# Fitting a nanobody to an Mth938-like protein

A surface that mixes charged and oily side chains poses a double problem: a binder has to cover the nonpolar parts without leaving nearby charges short of partners. The site considered here, on an Mth938-like domain-containing protein from Hyphomicrobiales, was such a surface, and the binder was a nanobody.

Target sequence: MSHRGSILALPSGIRAITLDNITDIDAALIDLALAEPAGLDILIIGSGAQLTPISLTHKNKLKAAGVGCETMATGAAVRTYNLLTDEGRRAGALLIAVA

Starting nanobody: DVQLVESGGGLVQPGGSLRLSCAYSGSIRSFLGMDWYRQAPGKERELVAGIRTRGANYADSTNYADSVKGRFTISRDSAKNTVYLQMNSLKPEDTAVYYCNALAITAEGAGHYWGQGTQVTVSS

Predicted starting complex, target first:
């Protein structure tokens, strides 16, 4: 019920997403983040109430494109994203709502 | 925890050079950037130079205070977890305690961390 709050925040805009779990991330979401016109320095992943790692396939895809990736609990991810955007960084956040 | 250790300060004649180092260590998931600040006695702490990481396929970006452009160069050696400030053509006005400040991501998220400072004295 709480996936209404899951979002993908990118320099180009913020989008609601319908994900309950980090394991449901597909390649299309990663591709969308990597398609940012001005580029993306880092993608912050908020994995829910607790840290749950993303798949190695997704992590390697981000690394190959030169985009940093850090996963943490969603609360910490929101704070980190806000700090990075206040610093003028090209940051994205994929925030899984707390289930 | 994040530790920053500055080194390389000292006494130097006008026109001389020094290289400051700031080594970062601890529970760092990602290093995002570093600024050098300086504070002369009785003055406010001021930004001197900054370096910011970008994605792995991009060169770091740098910025400098107008008072040091052309004389100071900031650089990073990621293999050594160290940021350098090369200071050339030093002037008495550069005398200050120099502090490094890192932006890093830890288990608790992003934060800023300060070193203890290193003294630079430029005098004849």
């Amino acid at each position: 019920m709480s996936h209404r709050g899951s979002i993908l925040a990118l320099p180009s805009g913020i989008r609601a997403i319908t994900l309950d779990n980090i394991t449901d991330i597909d390649a299309a979401l990663i591709d969308l983040a990597l398609a940012e016109p001005a580029g993306l320095d880092i993608l912050i992943i908020g994995s829910g109430a607790q840290l749950t790692p993303i798949s190695l396939t997704h992590k390697n895809k981000l690394k190959a494109a030169g985009v940093g990736c850090e996963t943490m609990a969603t609360g910490a991810a929101v704070r980190t994203y806000n700090l990075l955007t206040d610093e003028g960084r090209r940051a994205g956040a994929l925030l899984i709502a707390v289930a | 925890d994040v530790q920053l250790v500055e080194s390389g300060g000292g006494l130097v004649q006008p026109g001389g050079s020094l290289r400051l180092s700031c080594a970062y260590s601890g529970s760092i998931r990602s290093f995002l950037g570093m600024d050098w600040y300086r504070q002369a006695p009785g003055k406010e702490r001021e930004l001197v130079a900054g370096i910011r990481t970008r994605g792995a396929n991009y060169a770091d970006s740098t910025n400098y205070a107008d008072s040091v452009k052309g004389r100071f160069t900031i650089s990073r050696d990621s293999a050594k977890n160290t940021v350098y400030l090369q200071m050339n053509s030093l002037k008495p006005e550069d005398t200050a305690v120099y502090y490094c400040n890192a932006l890093a991501i830890t288990a608790e998220g992003a934060g800023h961390y300060w070193g203890q400072g290193t003294q630079v004295t430029v005098s004849s």

Residues are numbered sequentially along each chain, not by an antibody scheme. All structures and changes in binding described here came from computation, and none was checked by experiment.

On the target, a helix presented T80, L83, L84 and E87, strands carried I42, E70 and T71, and loops supplied D41 and R89. The nanobody reached them with its three binding loops, CDR1, CDR2 and CDR3. Each design was made from the best design so far and compared with it.

## L32P

The swap L32P, in CDR1, was expected to reduce affinity. The original leucine made a backbone hydrogen bond to the target's R89, whereas the proline variant could not be placed reliably on the target. Proline restricts the backbone and lacks an amide hydrogen, either of which might have disturbed this loop.

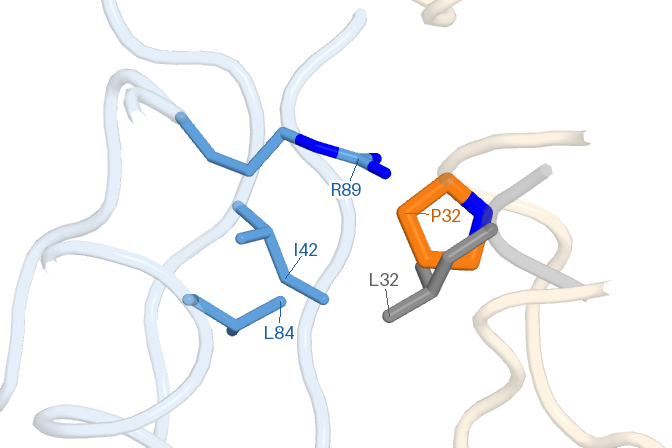
L32P near the target's I42, L84 and R89, with the old side chain gray, the new one orange and target residues blue. These views use one predicted model apiece and draw its polar contacts as dashes; the discussion ignores those that don't recur across predictions.

## L32Y

With tyrosine at the same position, the nanobody was predicted to bind worse, and its pose was again uncertain. Tyrosine can form the same backbone bonds as leucine, so the side chain's size or shape probably mattered too.

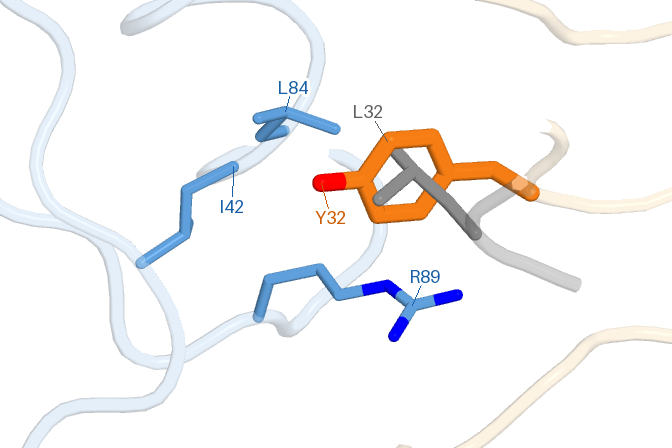
L32Y beside the target's I42, L84 and R89.

## L32I, L103I and A110S

Combining L32I with the CDR3 swaps L103I and A110S was expected to reduce affinity. Originally, L103 rested against the target's L83 and E87, while A110 lay against T80 and L83 and hydrogen-bonded to T80 through its backbone. Isoleucine branches closer to the backbone than leucine, and serine adds polarity, but without a dependable pose no single swap could be blamed.

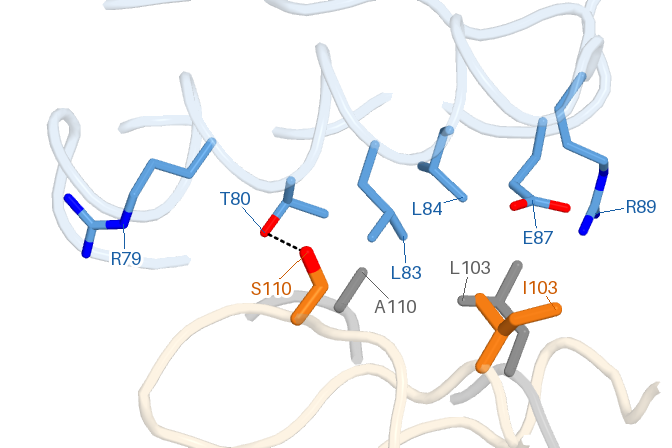
A110S and L103I with the target's T80, L83, L84 and E87.

## R52D

R52D, a charge reversal in CDR2, was predicted to weaken binding. The arginine formed a salt bridge with the target's E87 while lying against the similarly charged R89. Aspartate might have suited R89, but it is shorter and would repel E87. No trustworthy pose emerged, leaving the loss of that salt bridge as a plausible cause.

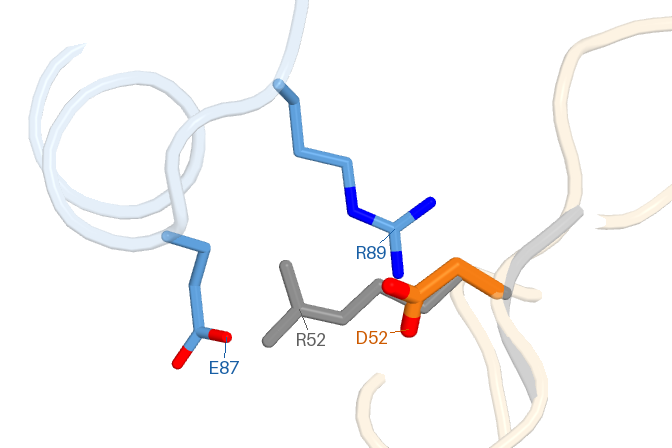
R52D overlaid on the earlier design's pose, with the target's E87 and R89.

## A110L

The A110L design was predicted to bind worse. Alanine's methyl group sat against the target's T80 and L83, where a larger nonpolar group might seem useful. The leucine variant had no well-defined placement, however, hinting that the helix did not readily accept a different side chain here.

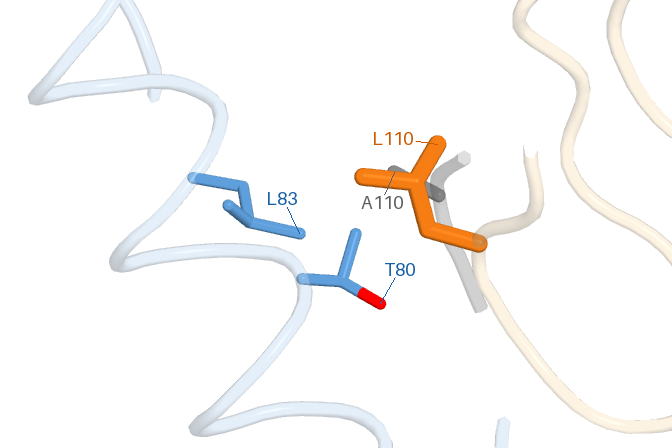
A110L next to the target's T80 and L83.

## I105P

Reduced affinity was expected from I105P, in CDR3. The isoleucine leaned on the target's E70, a residue whose side chain offers nonpolar carbons as well as a charge. Proline would shorten that reach and constrain the loop, though the pose was too uncertain to show either effect.

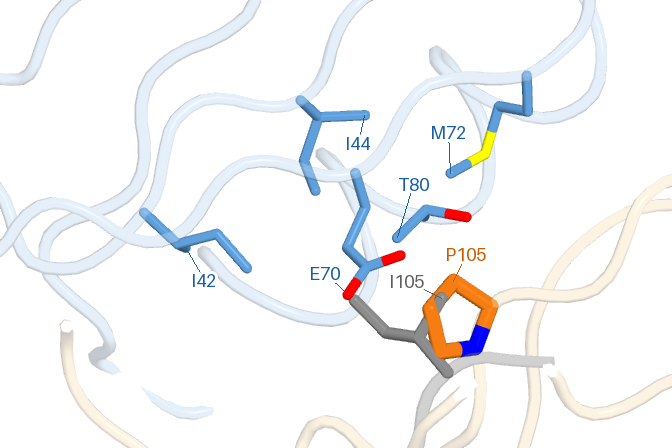
I105P among the target's I42, I44, E70, M72 and T80.

## R29H, L32N and N57S

Together, R29H, L32N and N57S were predicted to weaken binding. In the nanobody, R29 had hydrogen-bonded to the backbone of the target's T71, L32 had bonded to R89, and N57 in CDR2 had only grazed A64, A65 and G66. Histidine lacks arginine's reach and asparagine lacks leucine's oily surface, but the variant's uncertain placement left the cause open.

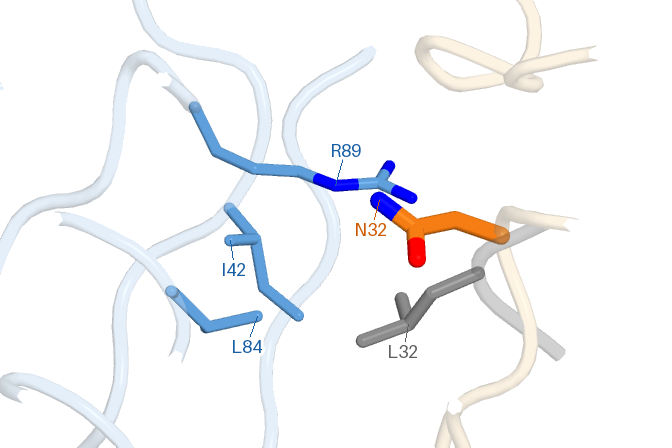
L32N overlaid on the earlier design's pose, near the target's I42, L84 and R89.

## I105Y

The nanobody carrying I105Y was predicted to bind worse and gave no convincing pose. Since neither a small rigid ring nor a large aromatic one had substituted for isoleucine, its branched aliphatic shape seemed well suited to the space beside the target's E70. The starting nanobody remained the best design so far.

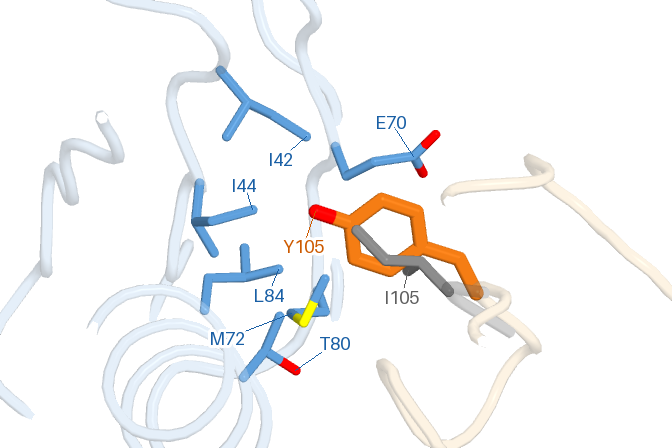
I105Y with the target's I42, I44, E70, M72, T80 and L84.

## G55I

G55I, in CDR2, was expected to enhance affinity greatly. Glycine had only brushed the target's D41 and G66, whereas isoleucine settled against I42. Pairing these nonpolar side chains probably shielded surface that glycine could not cover.

The rest of the interface shifted as well. The nanobody's R29 gained contact with E70, and its L32 with R89, while R52 no longer lay against R89 and A56 lost its backbone hydrogen bond to G66. The swap was carried forward.

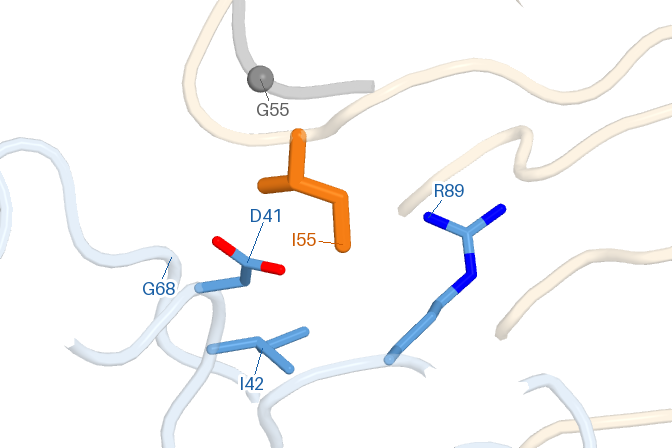
G55I with the target's D41, I42, G68 and R89, the old binder superimposed on the new pose.

## S30R

With S30R in CDR1, the nanobody was predicted to bind better. Serine had hydrogen-bonded to the target's E70. Arginine lay along that glutamate and formed a salt bridge with it, and this charge pairing was the likely benefit. Meanwhile, the nanobody's I55 gained contact with D41 and its R29 eased away from E70. The best design so far now held G55I and S30R.

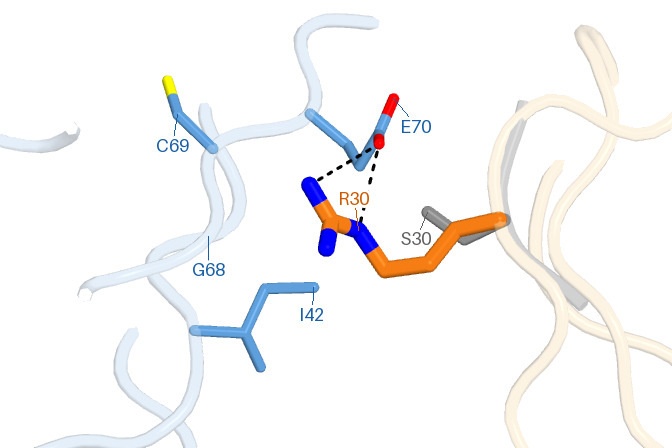
S30R beside the target's I42, G68, C69 and E70.

## A110Y

A110Y was expected to reduce affinity. Tyrosine kept alanine's contacts, extended to the target's L84 and E87, and hydrogen-bonded to E87. The nanobody's L32 also reached L84 and its I105 reached T80, but L103 lost its contact with E87. The ring may have crowded its neighbor, although the contacts did not clearly explain the result. A larger footprint did not guarantee better predicted binding.

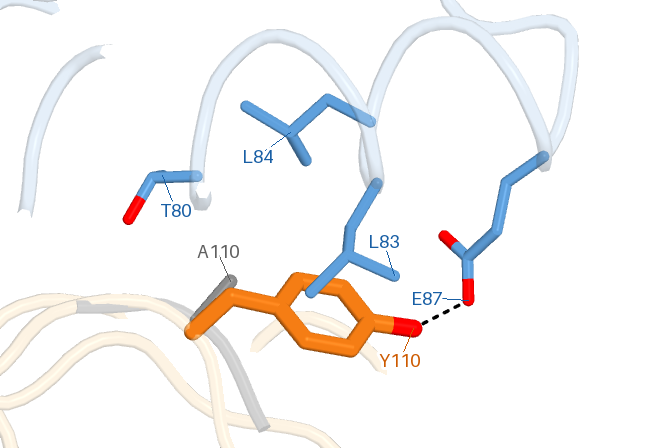
A110Y against the target's T80, L83, L84 and E87.

## G109S

Weaker binding was predicted for G109S, in CDR3. Glycine had skimmed the target's M72, A76 and T80, and serine made similarly light contact with A76, R79 and T80, while the nanobody's I105 gained contact with T80. These small changes offered no clear explanation. The loop may have depended on a backbone conformation that glycine adopts more easily.

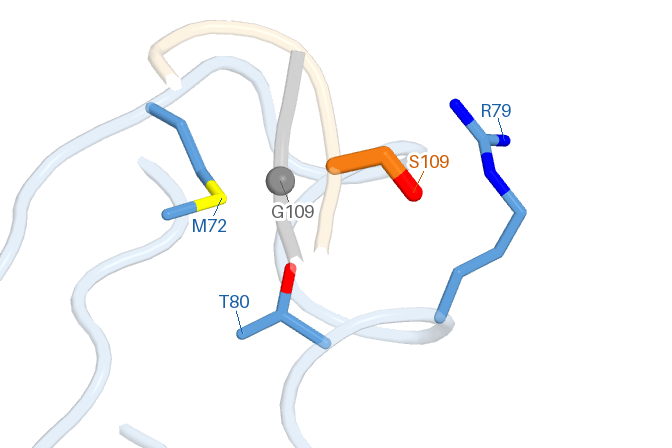
G109S near the target's M72, R79 and T80.

## R30I, T53N and A110V

The design combining R30I, T53N and A110V was predicted to bind worse. Isoleucine at position 30 still touched the target's E70 but could not form a salt bridge, a role that the nanobody's R29 took up. N53 in CDR2 kept the backbone bond to R89, V110 kept alanine's contacts, and L32 gained contact with L84. Losing the charge at position 30 may have hurt, but its effect could not be separated from the other swaps.

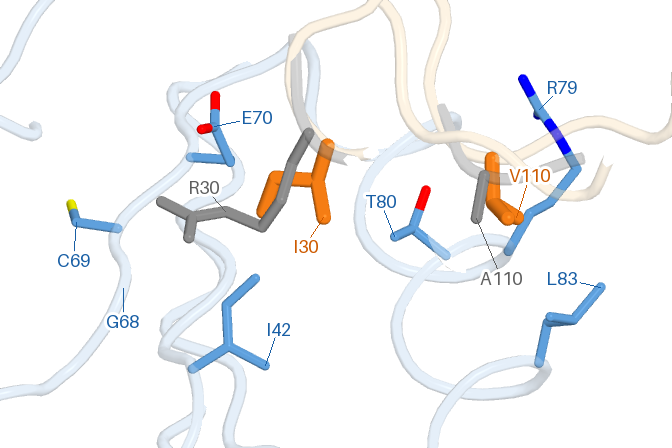
A110V and R30I with the target's I42, E70, T80 and L83.

## A110K

A110K was expected to reduce affinity sharply, and the variant could not be positioned with any certainty. Lysine brought length and charge to the spot where a methyl group had met the target's T80 and L83. Taken with the other substitutions here, this suggested a preference for a very small nonpolar residue.

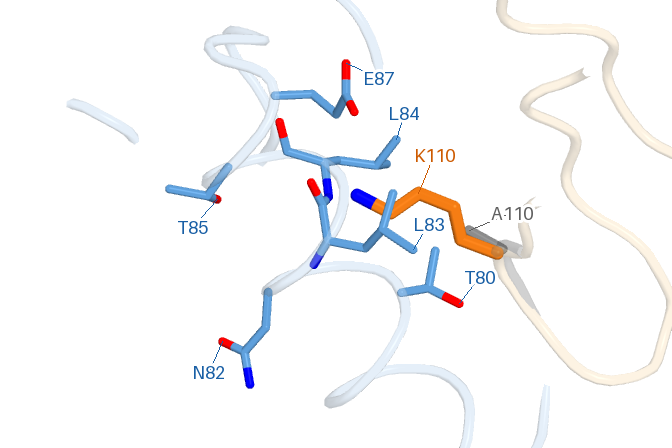
A110K overlaid on the earlier design's pose, with the target's T80, L83, L84 and E87.

## T53V, R54S and Y58G

The CDR2 swaps T53V, R54S and Y58G were together expected to enhance affinity. Valine preserved threonine's backbone bond to the target's R89. Neither R54 nor Y58 had made a lasting contact; S54 lightly touched R89, and G58 stayed clear of the target. In CDR1, R29 gained close contact and a salt bridge with E70.

Removing a positive charge near R89 may have helped, as may a change in loop shape, but no swap was tested alone. All three were carried forward.

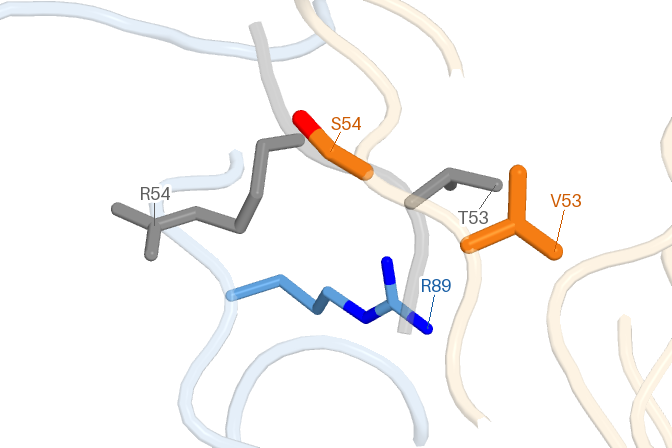
T53V and R54S near the target's R89.

## R29Y, V53T and L103Q

With R29Y, V53T and L103Q, the nanobody was predicted to bind far worse. Tyrosine still lay against the target's E70 but lacked arginine's salt bridge and its hydrogen bond to the T71 backbone. Glutamine gave up leucine's contact with L83 and only grazed E87, while threonine kept the backbone bond to R89. New contacts from the nanobody's L32 to L84 and I105 to T80 evidently did not compensate. The losses at positions 29 and 103 were the likeliest causes, though neither was isolated.

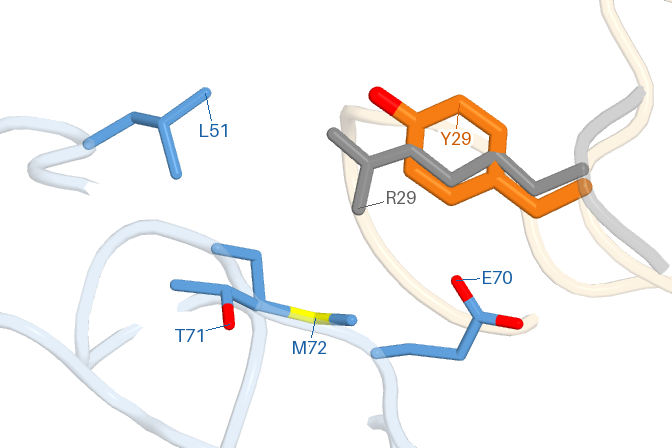
R29Y beside the target's L51, E70, T71 and M72.

## The resulting nanobody

The best design overall carried S30R, T53V, R54S, G55I and Y58G. It had a confidently modelled interface and was predicted to bind far better than the starting nanobody.

Final sequence: DVQLVESGGGLVQPGGSLRLSCAYSGSIRRFLGMDWYRQAPGKERELVAGIRVSIANGADSTNYADSVKGRFTISRDSAKNTVYLQMNSLKPEDTAVYYCNALAITAEGAGHYWGQGTQVTVSS

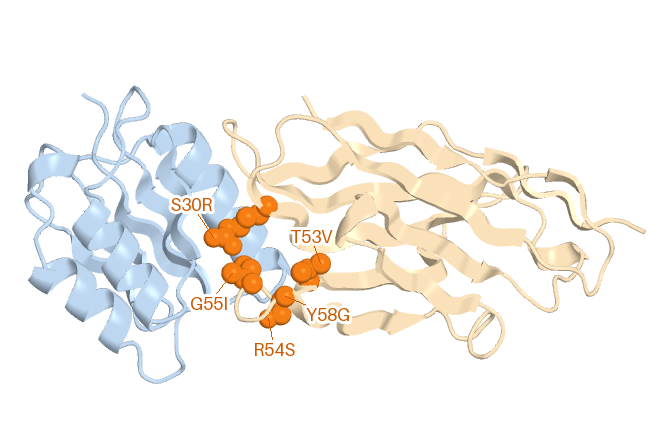
The final complex, with the target pale blue, the nanobody pale orange and side chains that differ from the start as orange spheres.

## What this target wants from a binder

The predictions favored positive charge facing the target's glutamates: R29 and R30 at E70, and R52 at E87. They also favored aliphatic side chains of the right size, with I55 covering the target's I42, L103 against L83, I105 beside E70, and the small A110 against T80 and L83. Binder positions 32 and 53 held R89 through their backbones. Leucine was preferred at 32, whereas that bond survived several side chains at 53.

The predictions argued against enlarging or charging position 110, reversing the charge at 52, and replacing L32, I105 or G109 with the residues tried. Combinations that removed R29, R30 or L103 also fared worse. The largest predicted gain came from placing a nonpolar side chain where a glycine had faced nonpolar target surface.